User: How does this 75-residue minibinder sit on its target, a bacterial pyrroline-5-carboxylate reductase catalytic N-terminal domain-containing protein?

Target: MKIAVVGAGRLGSALAKRLVQAGHDVTMCFARENGWEERANKVGARAAPVTEAAAGADVIALTVPWGAVDAAVAALGGLEGKVVWDCTNALKPDYSGLAVGTTTSAGEIIASRFPHARVVKGIPPFAELLASDDPTINGQPAGSFVCGDDAGAKTVVMELLSALPAAAVDSGPLENARYAEAAGFLLVRLAYGQGLGARVGLALQHQ

Starting binder: SRPKREAIAASERFLAGEISADELFEQAEELQKITPPRDIEFMWILLWFVNSYLAQGTEEALETAKSNIRKLIAQ

Co-folded model of the target and the binder:
Amino acid sequence: MKIAVVGAGRLGSALAKRLVQAGHDVTMCFARENGWEERANKVGARAAPVTEAAAGADVIALTVPWGAVDAAVAALGGLEGKVVWDCTNALKPDYSGLAVGTTTSAGEIIASRFPHARVVKGIPPFAELLASDDPTINGQPAGSFVCGDDAGAKTVVMELLSALPAAAVDSGPLENARYAEAAGFLLVRLAYGQGLGARVGLALQHQ
Amino acid sequence: SRPKREAIAASERFLAGEISADELFEQAEELQKITPPRDIEFMWILLWFVNSYLAQGTEEALETAKSNIRKLIAQ
């Protein structure tokens, strides 16, 4: 697929690298003025301005920090019919908690900004894990809970997550992003607050 | 720990204008790899602040990152 990765930070670069390795046509965009083309080239992705990357893409992966989402939305414009993959961690600027929740979610807010797009929440495994030589934990990919209201768009995002790899779980409607984002932050607190490091993930066990 | 002390020193150079945000981020990323568990949160927070500026690139984001980094390393 043609994928625009919006954001060239730690997560965006790790994600782009894995998607290129999976055989996707990846374009990175919405990076700082300097060095972003170099970062794209290092991972085998193309670099292009945001509007060009988005127009050519089947999927728009949002990987920017929460504080940059409004600027990214403004730069992207309308994304009618596009799959928008919300990869964001909507943390407060001081990292002390989620910026939004529990009566709404970052995924729902992003969907309100793109009313004609098919927004899917799917936080990938930690960038540090994806960037490592072995992105699995005890031979298993880290879990990712996928929330969205469009079944076809959820299938697309779950396939992209599986290619990273991640253990993608269809987690119901976009409203459930409230809970998926909270679980993601719990994982951040365990990994970094309690010192488990980035080689952690969630798993849904069921019969 | 030594990775934390080195990250603080690099942050001080960044705040003094001696190294760029990109250089601070790169140094902190390398230090994170050898950071003991008790200091992993500090390194993650530092990388979070620097990345927030790098992703936005505005003067306002730069000043916010500097303010947050000053508070972090003063602890």
């Amino acid at each position: 697929m043609k994928i625009a990765v919006v954001g060239a930070g730690r997560l965006g670069s790790a994600l782009a690298k894995r998607l290129v390795q999976a055989g996707h046509d990846v374009t990175m965009c919405f990076a700082r003025e300097n060095g972003w083309e170099e970062r794209a080239n290092k991972v085998g992705a193309r670099a292009a301005p945001v509007t060009e990357a988005a127009a050519g893409a089947d999927v728009i992966a949002l990987t920017v920090p929460w504080g940059a989402v409004d600027a990214a939305v403004a730069a992207l414009g309308g994304l009618e019919g596009k799959v928008v993959w919300d990869c964001t961690n909507a943390l407060k600027p001081d990292y002390s908690g989620l910026a939004v929740g529990t009566t709404t979610s970052a995924g729902e807010i992003i969907a309100s900004r793109f009313p004609h797009a098919r927004v899917v929440k799917g936080i990938p495994p930690f960038a540090e894990l994806l960037a490592s030589d072995d992105p699995t934990i005890n031979g298993q990919p880290a879990g990712s809970f996928v929330c969205g209201d469009d079944a076809g768009a959820k299938t697309v995002v779950m396939e992209l997550l599986s290619a990273l790899p991640a253990a993608a779980v269809d987690s119901g409607p976009l409203e459930n992003a409230r809970y998926a984002e909270a679980a993601g932050f719990l994982l951040v607190r365990l990994a970094y607050g309690q010192g488990l490091g980035a080689r952690v993930g969630l798993a849904l066990q069921h019969q | 720990s030594r990775p934390k002390r080195e990250a603080i020193a690099a942050s001080e150079r960044f705040l003094a204008g001696e190294i760029s945000a990109d250089e601070l981020f790169e140094q902190a990323e390398e230090l994170q790899k050898i950071t003991p568990p008790r200091d992993i949160e500090f390194m993650w927070i530092l990388l979070w602040f620097v990345n927030s500026y790098l992703a936005q690139g505005t003067e306002e984001a730069l000043e916010t990152a500097k303010s947050n980094i000053r508070k972090l390393i003063a602890q």

Model: The prediction doesn't settle on a placement for it. All structures and binding effects here are computed, and none is an experimental finding. Each binder variant is compared with the incumbent, the best design so far.

User: Could L54R, in helix 3, boost affinity for the target?

Model: No, it is predicted to reduce binding. Neither version docks convincingly, so contacts can't explain why.

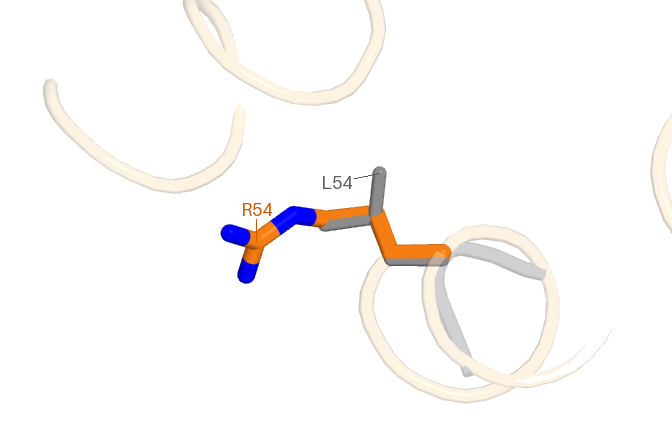
L54R, with the old binder laid onto the new pose: old side chain gray, new one orange, and no target residue (otherwise blue) near enough to draw. Throughout, dashed lines are the polar contacts of just the one model drawn; some don't hold up in repeat predictions, and the text doesn't count them.

User: Is binding preserved with E41N, also in helix 3?

Model: No, predicted binding is reduced. Swapping the acid for a neutral amide leaves the placement unresolved.

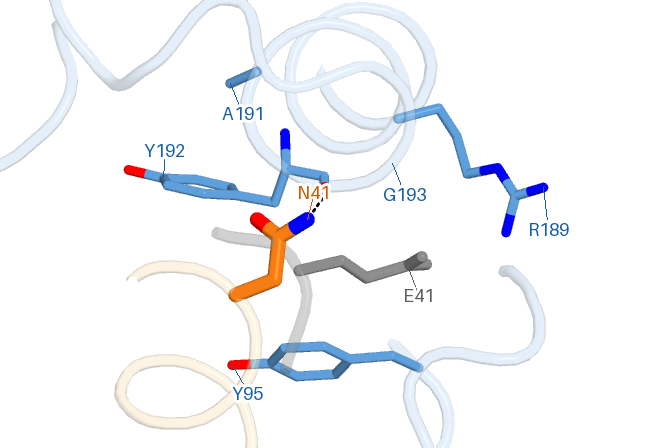
E41N, with target Y95, R189 and Y192.

User: Does the E41F variant hold on more tightly?

Model: Seemingly not; its modelled grip loosens. An aromatic ring gives no reliable pose either, and the start remains the incumbent.

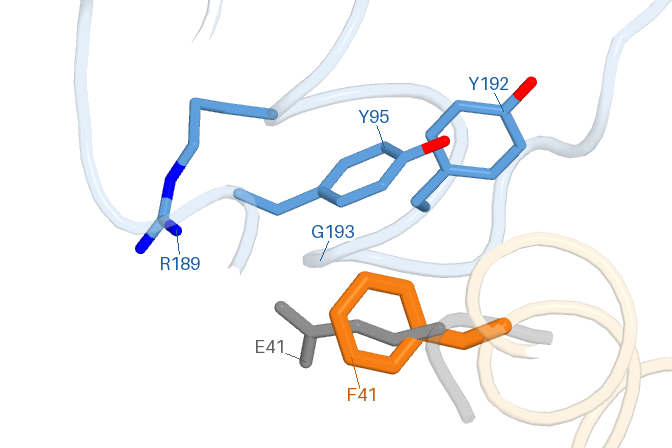
E41F, with target Y95, Y192 and G193.

User: Could D22F, in helix 2, boost binding?

Model: Yes, predicted binding improves, making this the incumbent. The binder now has a defined pose, with F22 against target E33, G35 and W36. A ring probably suits that glycine and tryptophan surface better than a carboxylate that prefers water.

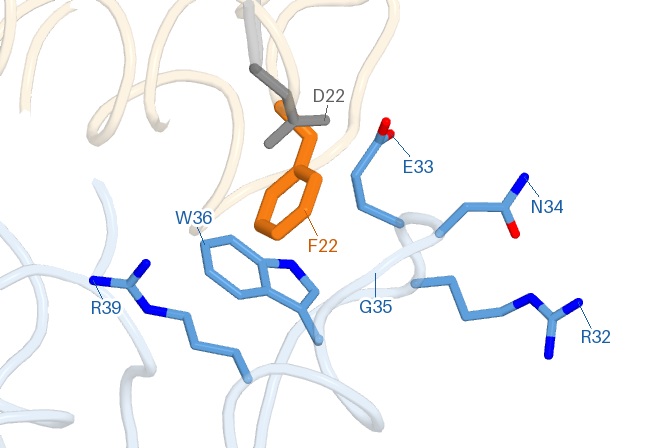
D22F, with target E33, G35 and W36.

User: Is binding preserved with I45L, in helix 3?

Model: Yes, essentially preserved in the prediction. Either isomer rests against target Y95. Binder F25 trades target R39 for W36, and binder F49 reaches target D94, without net benefit. I45 stays.

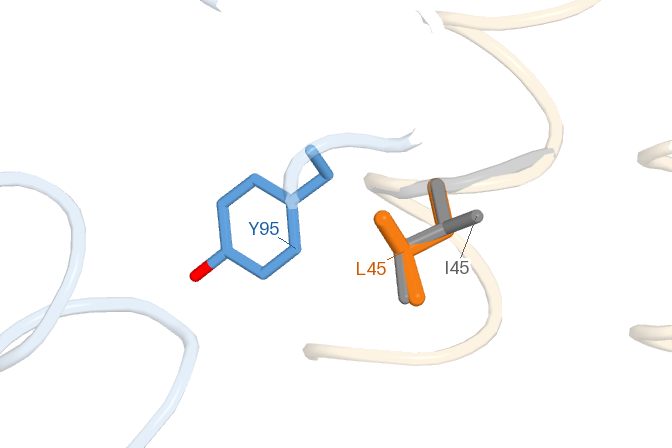
I45L, with target Y95.

User: Does S52K, in helix 3, tighten the hold?

Model: Seemingly not; the computed grip loosens. Serine only grazes target P65, and with lysine the pose becomes uncertain. A long, charged side chain may be hard to accommodate there.

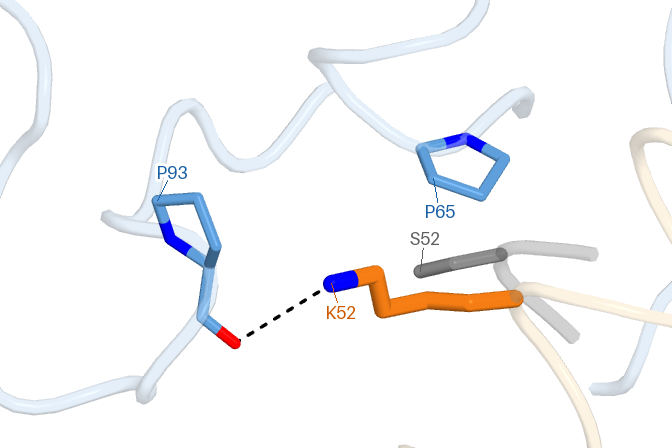
S52K, with target P65 and P93.

User: Could I40S, in helix 3, raise affinity?

Model: No, binding is expected to stay level. Isoleucine leans on target Y192, whereas serine just brushes it and A191. A new salt bridge from binder E26 to target R39 may compensate. I40 stays.

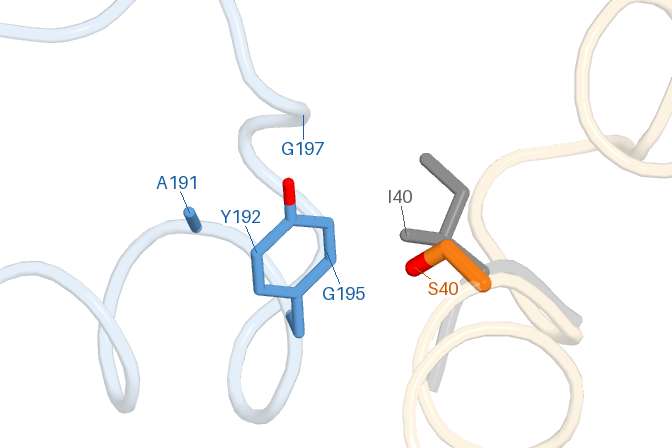
I40S, with target A191, Y192 and G195.

User: Is binding preserved with E29R, in helix 2?

Model: No, it is predicted to fall. Glutamate forms salt bridges with target R10 and R39, while the arginine variant can't be placed reliably. Reversing the charge probably turns attraction into repulsion.

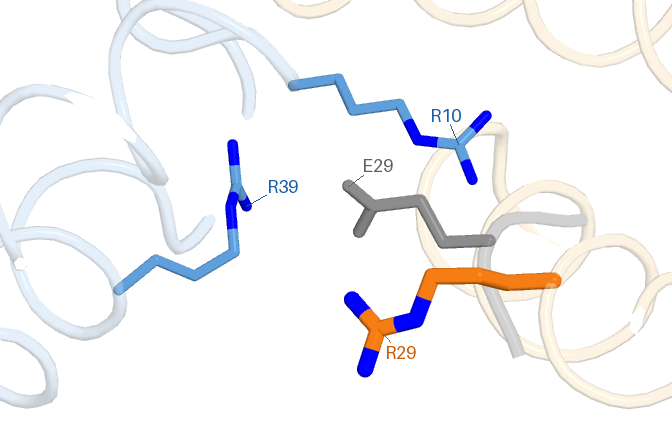
E29R, with target R10 and R39.

User: Does W48N, in helix 3, give a tighter grip?

Model: Seemingly yes, a far tighter one in the model, and it joins D22F in the incumbent. Tryptophan lies against target P65 and L91; asparagine meets target Y95 instead. Binder S52 gains a hydrogen bond to that tyrosine, binder F49 reaches target D94, and the backbones of binder E41 and target Y192 hydrogen-bond. Some packing is lost, including binder I45 on target Y95, but removing the bulky ring may let the helix seat better.

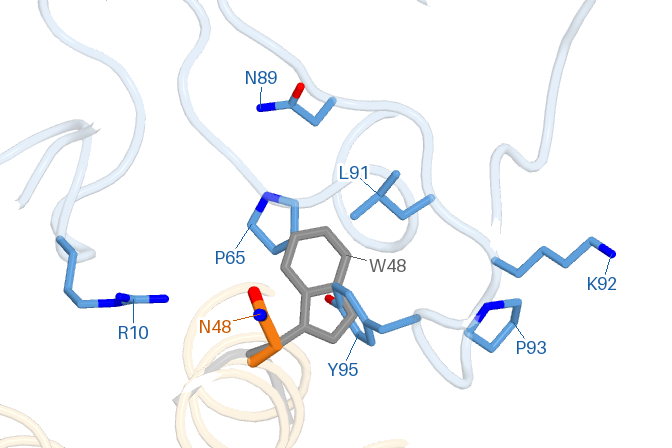
W48N, with target P65, L91 and Y95.

User: Could N51W, one turn along, boost binding?

Model: Yes, computed binding improves, and the mutation is carried forward. Asparagine only skims target G9, W36 and P65. Tryptophan nestles against these plus G7 and A8, plausibly covering a surface that small residues leave open. Binder N48 also gains a hydrogen bond to target R10, while binder Q32 loses its own.

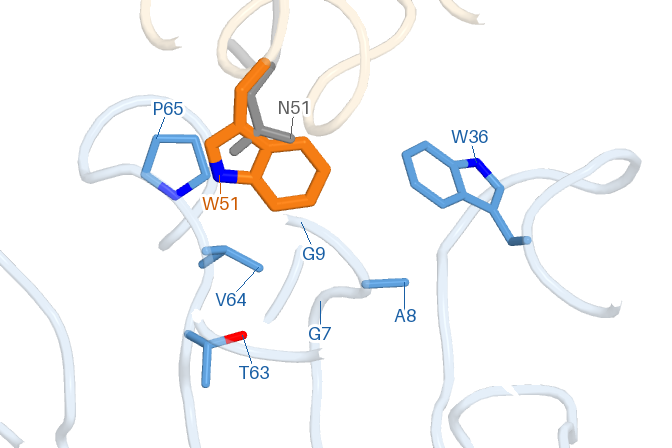
N51W, with target G7, A8, G9, W36 and P65.

User: Is binding preserved in the W51F variant?

Model: No, predicted binding drops sharply. The smaller ring keeps target A8, G9 and P65 but misses G7 and W36, and binder N48 loses its hydrogen bond to target R10. Being aromatic is apparently not enough here.

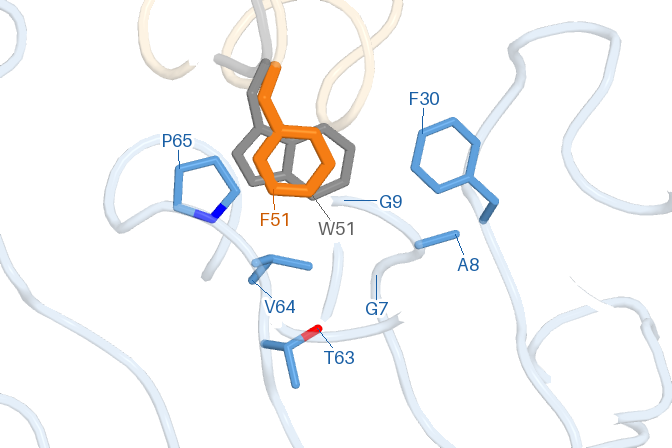
W51F, with target G7, A8, G9 and P65.

User: Does the reversion F22D hold on more tightly?

Model: Seemingly not; its modelled grip loosens greatly. Phenylalanine covers target G35, W36 and R39, whereas aspartate finds no lasting partner. Binder E26 and E29 also lose their salt bridges to target R39, suggesting that the ring anchors helix 2.

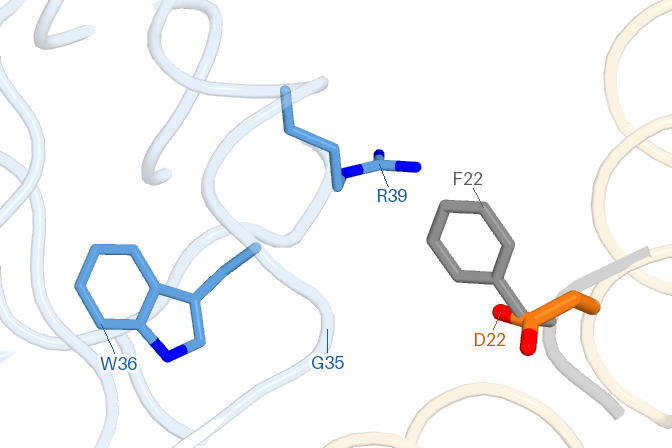
F22D, with target G35, W36 and R39.

User: Could W51E boost affinity?

Model: Yes, predicted affinity rises, and this becomes the incumbent. Glutamate keeps only target G9 from tryptophan's packing partners, but forms a salt bridge with target R10 and a hydrogen bond to its backbone. Binder F25 also gains target W36 and R39. These gains seem to outweigh the losses, which include the links from binder E26 to target R39 and binder S52 to target Y95. Position 51 apparently rewards either broad coverage or a well-placed charge.

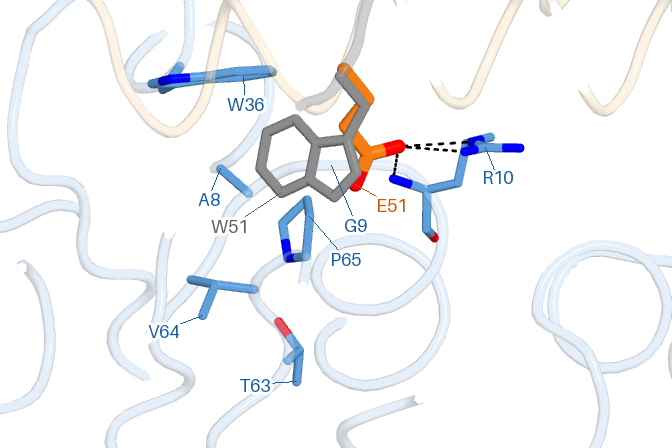
W51E, with target G9, R10 and W36.

User: Is binding preserved with A55P, in helix 3?

Model: No, it is predicted to be much weaker. Alanine sits against target P65; proline shifts to target V64 and A68. Binder E51 loses target G9, and binder Q56 loses target G67. Proline lacks the backbone NH that a helix uses for hydrogen bonding, so it may distort this stretch.

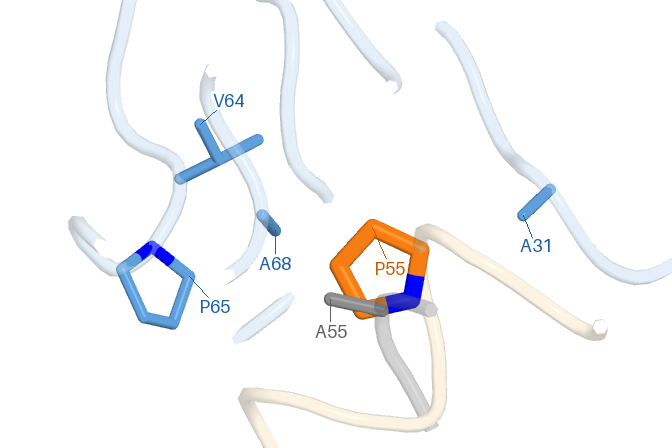
A55P, with target V64, P65 and A68.

User: Does E29R tighten the hold of this incumbent?

Model: Seemingly not; the computed grip loosens again. Glutamate lies along target R10 and pairs with target R39. Arginine loses the salt bridge and hardly reaches R10, consistent with this positive patch favoring an acid.

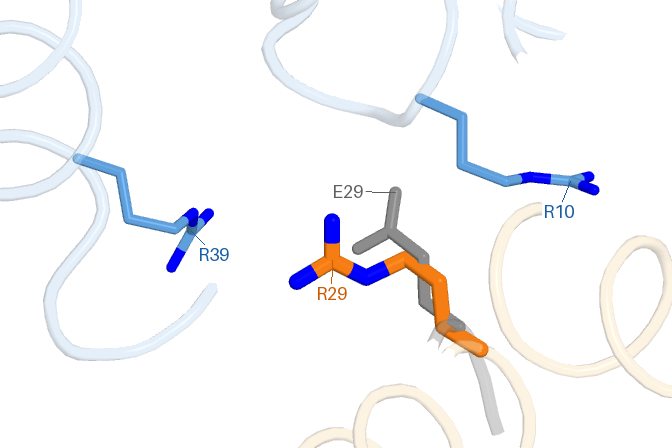
E29R, with target R10 and R39.

User: Could L54R boost binding in this setting?

Model: No, it is expected to reduce binding. Leucine tucks against target N34 and W36. Arginine instead makes a salt bridge and a backbone hydrogen bond with target E33, but sits near the like charge of target R39. Binder F22 and F25 both lose target W36. Repulsion and lost packing probably cost more than the new bonds return.

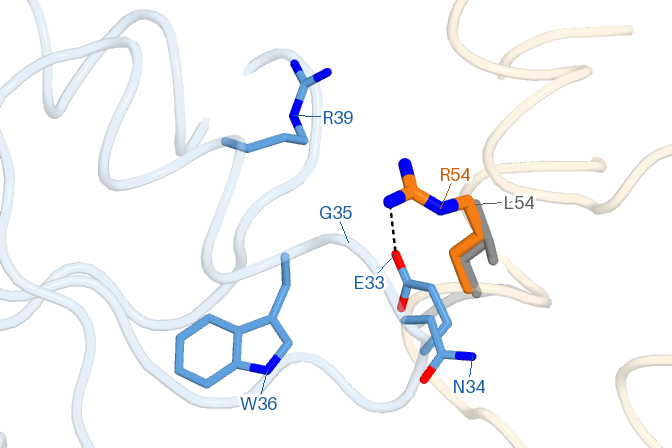
L54R, with target E33, W36 and R39.

User: Which design ranks highest, and what does this target want?

Model: The best carries D22F, W48N and N51E, and is predicted to bind far better than the start, with a confidently modelled interface.

Its sequence: SRPKREAIAASERFLAGEISAFELFEQAEELQKITPPRDIEFMWILLNFVESYLAQGTEEALETAKSNIRKLIAQ

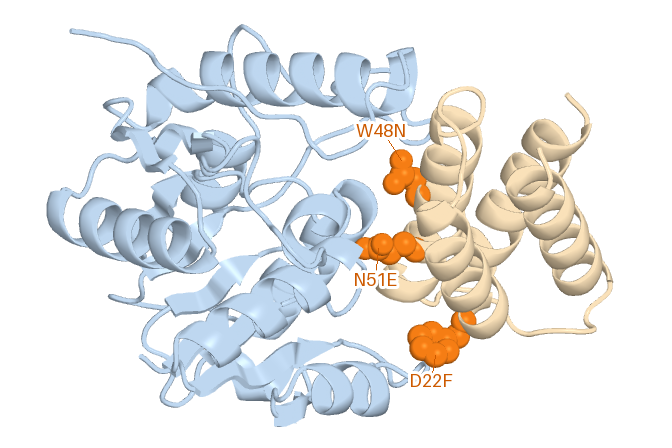
The final complex, with the target pale blue, the binder pale orange and side chains that differ from the start as orange spheres.

The predictions favor hydrophobic side chains around target W36, supplied by binder F22, F25 and L54. Beside these, they favor acids facing the target's arginines: binder E29 pairs with target R39, and binder E51 with target R10. At binder position 48, compact, polar asparagine does far better than tryptophan.

Binder W44 lies against target L91, Y95, V188 and Y192, and binder F49 against target D94 and Y95, though no variant tests them or binder F25. Binder position 40 tolerates serine, and 45 tolerates leucine.

On the binder, the predictions disfavor positive charge at 29, 52 and 54, aspartate at 22, phenylalanine at 51, proline at 55 and, at least in the starting design, asparagine or phenylalanine at 41.